The binder covers a mostly helical face of an acyl carrier protein from an unclassified Symploca, where leucines and a methionine lie among serines and charged side chains. It is an 85-residue minibinder. Every structure and outcome described here is a model's prediction, and none comes from an experiment.

Target sequence: MEIKATNTSILTESDRQKLLSMIRESVEDIEDIKNLDFDEETSLRGLPGFDSLKMLKFLSKVEMEFFITLGLESLLHIHTLADLYAAVAKAQEEALARQSSRA

Starting binder: SSPLTPEQRERIERILADPEKRREVTRELIDMGPPFGEYLRERGISVDEVTLETIDAYLEEQARRGEPPYPSPQLFYMAILHIAQ

The predicted pose of the binder on its target:
Amino acid sequence: MEIKATNTSILTESDRQKLLSMIRESVEDIEDIKNLDFDEETSLRGLPGFDSLKMLKFLSKVEMEFFITLGLESLLHIHTLADLYAAVAKAQEEALARQSSRA
Amino acid sequence: SSPLTPEQRERIERILADPEKRREVTRELIDMGPPFGEYLRERGISVDEVTLETIDAYLEEQARRGEPPYPSPQLFYMAILHIAQ
Repeated sequence: MEIKATNTSILTESDRQKLLSMIRESVEDIEDIKNLDFDEETSLRGLPGFDSLKMLKFLSKVEMEFFITLGLESLLHIHTLADLYAAVAKAQEEALARQSSRA
Repeated sequence: SSPLTPEQRERIERILADPEKRREVTRELIDMGPPFGEYLRERGISVDEVTLETIDAYLEEQARRGEPPYPSPQLFYMAILHIAQ
């Protein structure tokens, strides 16, 4: 199925799986959640044990793993897993575009 | 420029004025951003001496050196406010 590019910021499957792995690691000590299937509508802020501080730490780890900057304003829009995917994809695309546009 | 309101900056200054909170916050910031720990060590700044000015200077230096600030300043400052809750 080729209907995957609904916007210009789409993560690869490998990148999506990396983000899922990082979420599972962040909730690893909460037994009931670590085996949970996440879908794109899953609320990140609604996950048990995923309070504001944990979310901030998680997002900083994402910045490090993907070599991107998310910024607080972008984080105001991250509520679901889909929002996270979009934010990371957009940040990666911006970084690549800057590299490609040699002055 | 700082991503914080004057009220948020004042609150962080108050948090870091408490020695126990200062140590707790500083340890969490080092865990969150290991290069911050390296910055402190290079300048001989102990965890007991960290101020908001110290944190500002670290983030400004990262930005000035052309390195991406890590963690981004907004996440770094907001973590302080949440740790102190």

Each round mutates the parent, meaning the best design so far. Residues belong to the binder unless marked as the target's.

Problem: D31, in helix 2, only grazes target K57. Does D31Y enhance predicted binding?

Solution: No, it reduces predicted binding, and the starting design remains the parent. The variant cannot be placed reliably on the target. A small acid probably suits the nearby lysine better than a bulky ring does.

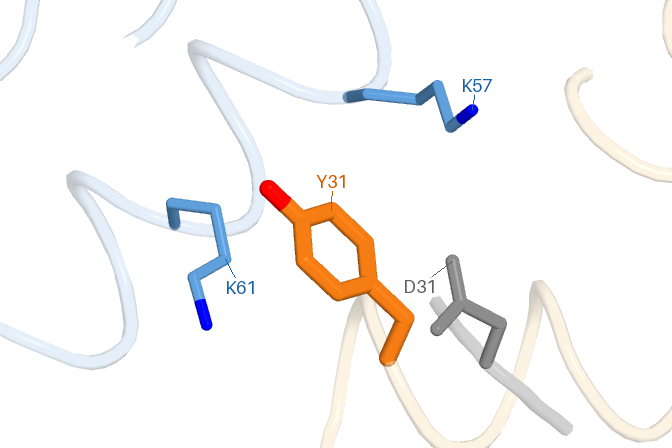
D31Y beside target K57 and K61, with the old side chain gray, the new one orange and target residues blue. Throughout, dashed lines are the polar contacts of just the one model drawn; the text counts only contacts that most of the models share.

Problem: M32, also in helix 2, rests against target S60. Is M32H something I'd regret ordering?

Solution: Probably; modelled binding gets worse, so the parent stays. The binding pose becomes uncertain, perhaps because a rigid, polar ring cannot fit where flexible methionine does.

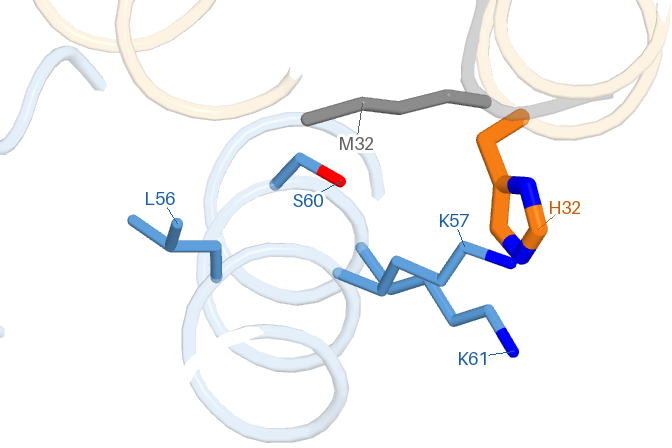
M32H laid onto the parent's pose, with target L56, K57, S60 and K61.

Problem: M32 contacts target S60, while Q74 in helix 5 leans on target L72. Should M32N+Q74V be considered a gain-of-binding variant?

Solution: No, it is predicted to lose binding and is dropped. No dependable pose emerges. Losing methionine may again be responsible, but the two mutations cannot be separated.

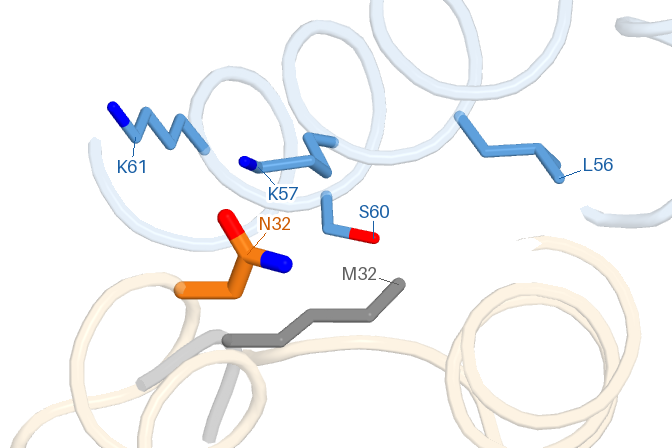
M32N near target L56, K57, S60 and K61.

Problem: Along helix 5, Q74 meets target L72, and H82 meets target S52 and L56. Does Q74S+H82E enhance binding?

Solution: Yes, it enhances predicted binding and becomes the parent. S74 still touches target L72 and adds a hydrogen bond to its backbone. E82 keeps histidine's partners and also reaches target L53, while binder L75 loses contact with target L75. Either the new bond or the broader packing could explain the gain.

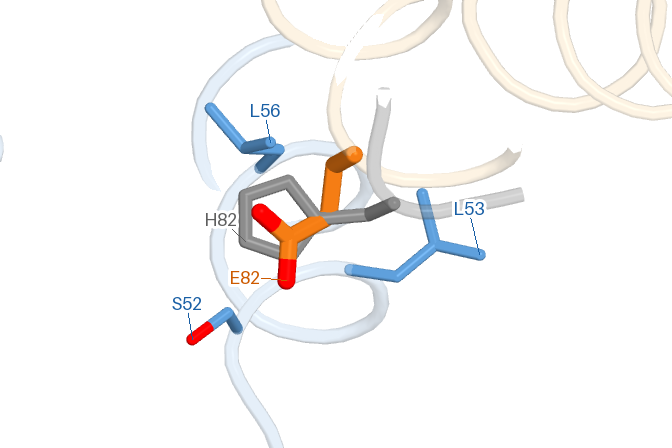
H82E with target S52, L53 and L56.

Problem: Loop residue P69 has no lasting target contact, S74 bonds to the backbone of target L72, and E82 lies against target S52, L53 and L56. Would I regret ordering P69G+S74Y+E82A?

Solution: Probably; computed binding gets worse, and the parent stands. Y74 touches target L72 and L75 without the hydrogen bond, and A82 merely brushes target L56. G69 makes only glancing contacts, while Y70 stops packing against target E63, M64 and F67. These losses seem to outweigh new contacts made by P71 and L75.

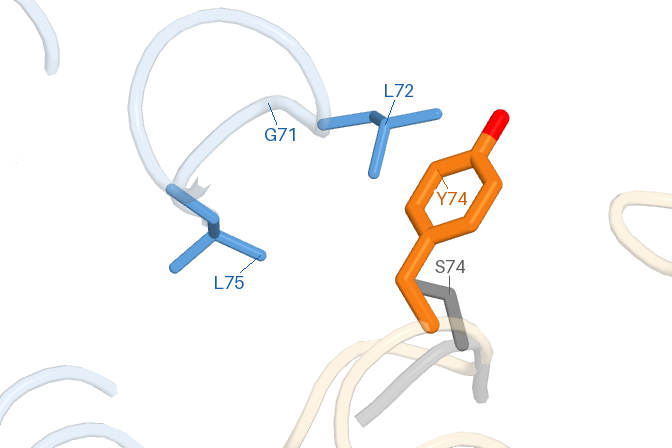
S74Y with target G71, L72 and L75.

Problem: E82 sits against target S52, L53 and L56. Should E82Y count as a gain-of-binding variant?

Solution: No, it loses predicted binding and is set aside. Tyrosine touches the same residues, but elsewhere P34 parts from target M64 and Y70 stops packing against target F67. The larger ring may shift the binder slightly.

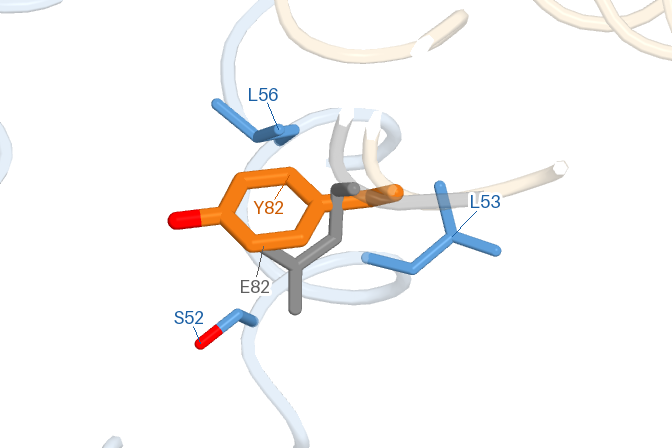
E82Y with target S52, L53 and L56.

Problem: In this parent, D31 forms a salt bridge with target K57. Loop residue Y70 lies across target E63, M64, F67 and I68, bonding to the backbone of target F67, and E82 meets target S52, L53 and L56. Does D31Y+Y70R+E82I enhance binding?

Solution: No, it reduces modelled binding, so the parent stays. Y31 touches target K57 and K61 but cannot form a salt bridge, R70 retains only target M64 and F67, and I82 only target L53. M32 also loses its backbone hydrogen bond to target S60. The cost may be shared among these losses.

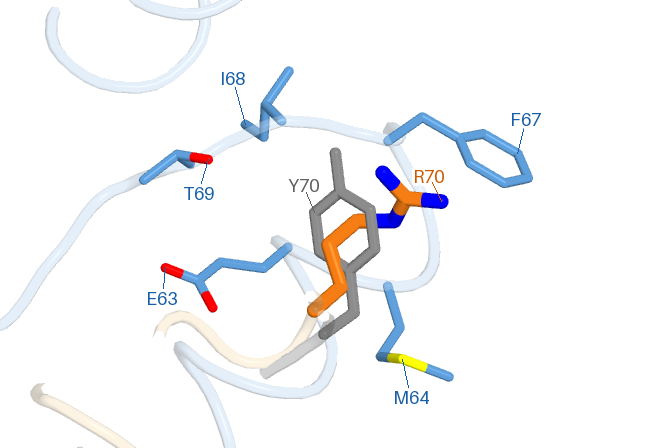
Y70R with target E63, M64, F67, I68 and T69.

Problem: P34 in helix 3 rests on target M64. In the loop, P68 skims target T69, and S72 hydrogen-bonds to target E63 through both backbone and side chain. Is P34E+P68D+S72G an order I'd regret?

Solution: Not really; predicted binding is about unchanged, and the parent is kept. D68 forms a salt bridge with target R98, but E34 finds no stable partner and G72 keeps only the backbone bond. Gains and losses plausibly cancel.

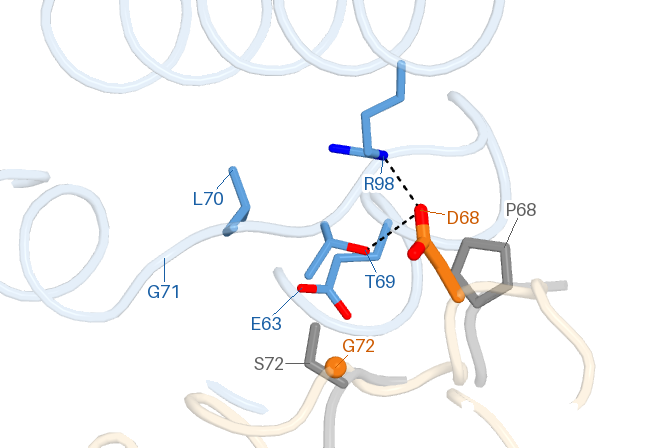
S72G and P68D with target E63, T69, L70, G71 and R98.

Problem: M32 lies against target K57 and S60, with a backbone hydrogen bond to the serine. L75 in helix 5 nestles among target L59, G71 and L72. Should M32S+L75K be considered a gain-of-binding variant?

Solution: No, it suffers a large predicted loss and is discarded. Its placement on the target is unresolved. Serine likely leaves a gap, while lysine brings a charge into a greasy site, though either could dominate.

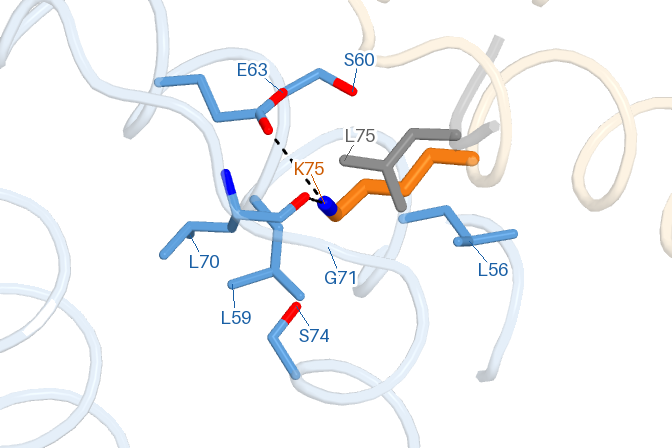
L75K with target L56, L59, S60, E63, L70, G71 and S74.

Problem: D31 touches target K57 and pairs with its charge. Does D31E enhance binding?

Solution: No, computed binding is essentially unaltered, and the parent keeps D31. E31 hardly reaches the lysine, M32 loses its bond to target S60, and L75 gains contact with target E63. This particular salt bridge appears dispensable, at least while an acid remains nearby.

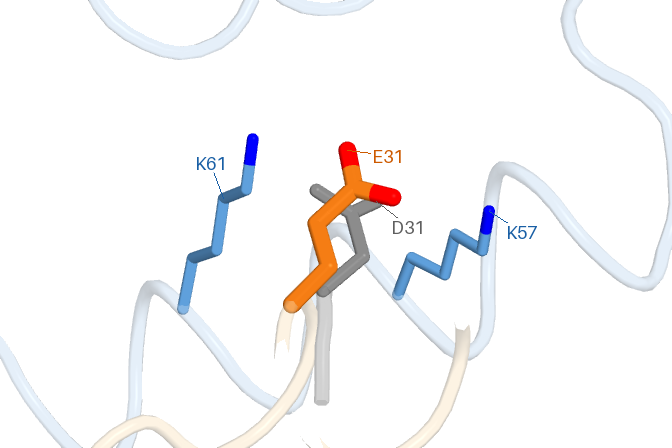
D31E beside target K57 and K61.

Problem: E28 and D31 both form salt bridges from helix 2 to target K57, and P34 touches target M64. Would I regret ordering E28Y+D31Y+P34N?

Solution: Probably; predicted binding gets far worse, so the parent stays. The model finds no trustworthy pose. Replacing both acids beside the lysine is a likely cause, although P34N may contribute.

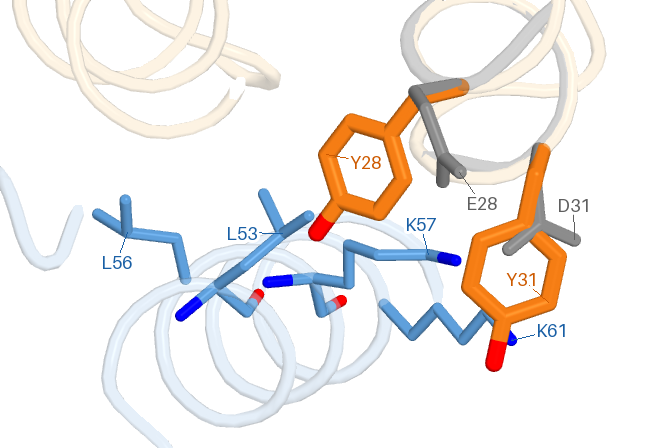
E28Y and D31Y laid onto the parent's pose, with target L53, L56, K57 and K61.

Problem: S74 bonds to the backbone of target L72, and L75 fits against target L59, G71 and L72. Is S74Y+L75H a gain-of-binding variant?

Solution: No, modelled binding falls sharply, and neither mutation is kept. The pose is too uncertain to read. Tyrosine lacked the backbone bond in its earlier round, and histidine is probably a poor substitute for leucine among nonpolar neighbours.

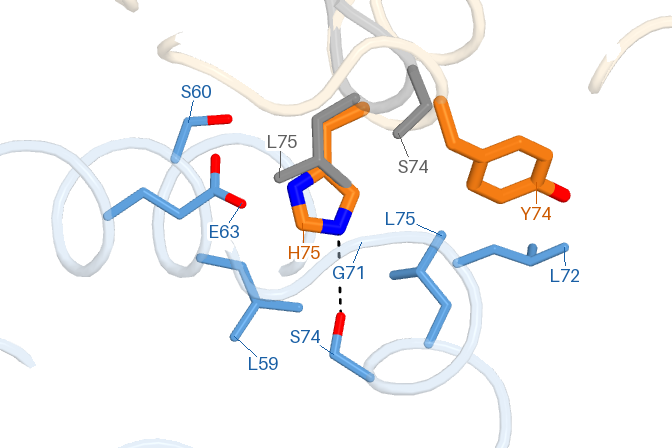
L75H and S74Y with target L59, S60, E63, G71, L72, S74 and L75.

Problem: E28 and D31 pair with target K57, while E82 contacts target S52, L53 and L56. Does E28A+D31S+E82L enhance binding?

Solution: No, it greatly reduces predicted binding, and the parent stands. No reliable arrangement appears. Small residues at 28 and 31 fare poorly just as tyrosines do, which suggests that lost charge matters, but both rounds include another mutation.

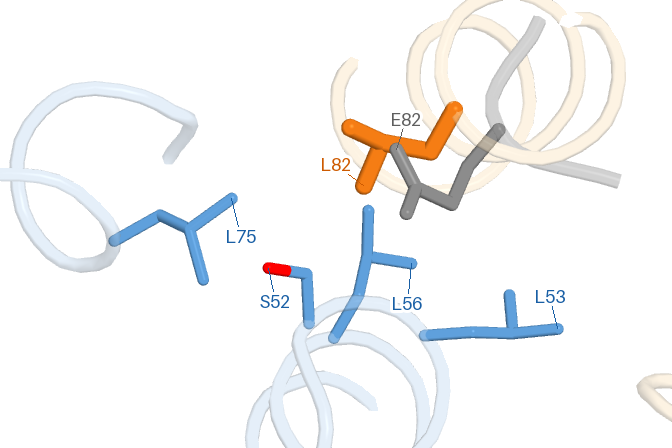
E82L with target S52, L53, L56 and L75.

Problem: M78 in helix 5 lies against target L56 and L72. Is M78Q something I'd regret ordering?

Solution: No, it improves predicted binding and joins the parent. Q78 touches the same leucines, while M32 gains contact with target L56, and L75 with target S60 and E63. Glutamine's own contacts do not explain the gain; it may let the surrounding interface settle closer.

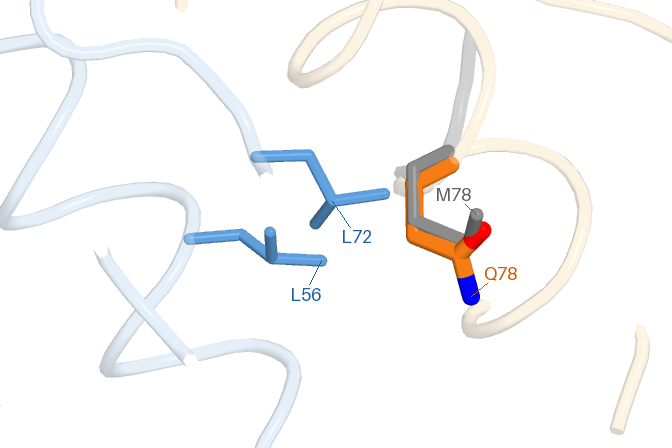
M78Q with target L56 and L72.

Problem: G33 in a loop, and L59 and E60 in helix 4, make no persistent contact with the target. Should G33S+L59F+E60D be considered a gain-of-binding variant?

Solution: Yes, it gains computed binding and becomes the parent. S33 just brushes target M64, and F59 and D60 stay off the interface. E82 gains a hydrogen bond to target S52, but D31 loses its salt bridge, and M32 loses its bond to target S60 and its contact with target L56. The contacts offer no clear explanation, though a subtle change in binder shape is possible.

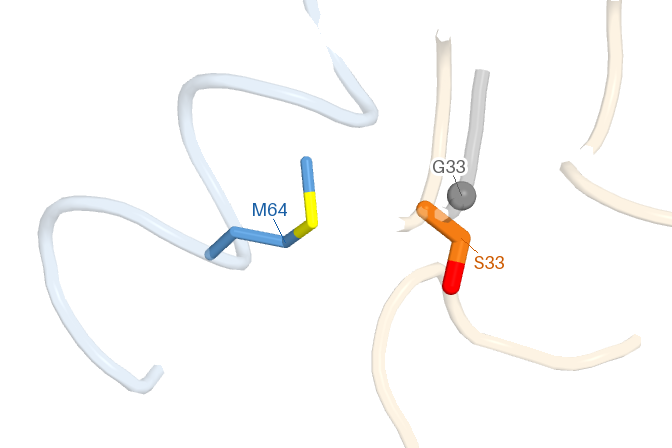
G33S beside target M64.

Problem: L75 contacts target L59, E63, G71 and L72, while E82 bonds to target S52 and touches target L53 and L56. Does L75D+E82Y enhance binding?

Solution: No, predicted binding drops steeply, and the parent is retained. The variant has no credible pose. E82Y was already unfavorable alone, and aspartate probably adds the cost of burying a charge near leucines and the like-charged target E63.

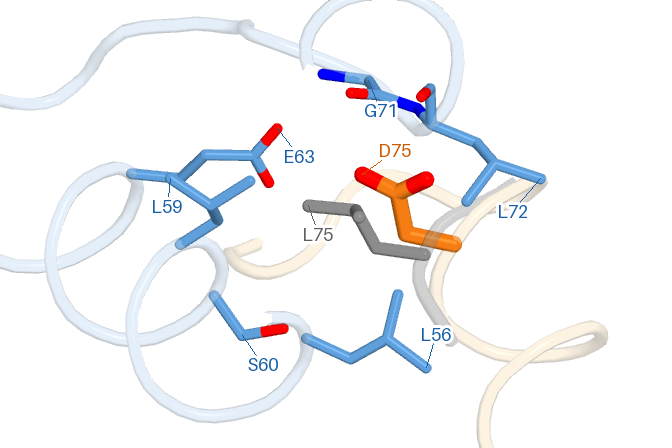
L75D laid onto the parent's pose, with target L56, L59, S60, E63, G71 and L72.

The best design overall carries G33S+L59F+E60D+Q74S+M78Q+H82E. It is predicted to bind far better than the start, with a confidently modelled interface.

Final binder: SSPLTPEQRERIERILADPEKRREVTRELIDMSPPFGEYLRERGISVDEVTLETIDAYFDEQARRGEPPYPSPSLFYQAILEIAQ

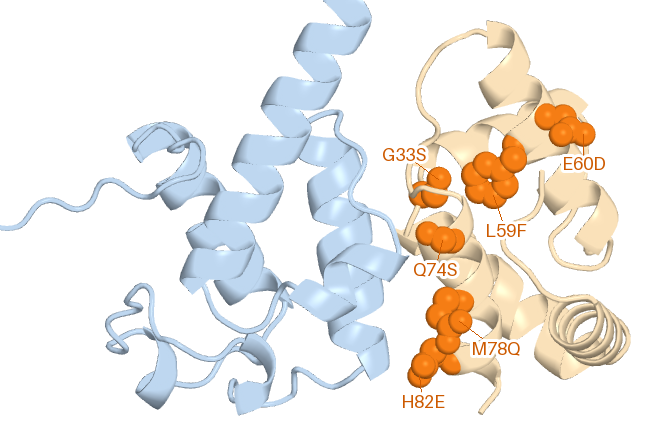
The whole final complex, with the target pale blue, the binder pale orange and side chains that differ from the start as orange spheres.

Against this target, the predictions favor a nonpolar center: leucine at 75 against target L59, G71 and L72, and methionine at 32 against target K57 and S60. P34, Y70 and P71 cover target M64, and I83 meets target L53.

Around that center, they favor well-placed polar side chains. These are an acid at 28 for target K57, serine at 72 for target E63, serine at 74 for the backbone of target L72, glutamine at 78 against target L56 and L72, and glutamate at 82 beside target S52. Either acid serves at 31. The predictions argue against polar replacements at 32 or 75, tyrosine at 31, 74 or 82, and removing both acids near target K57, although the evidence at 28, 74 and 75 comes only from combined mutations.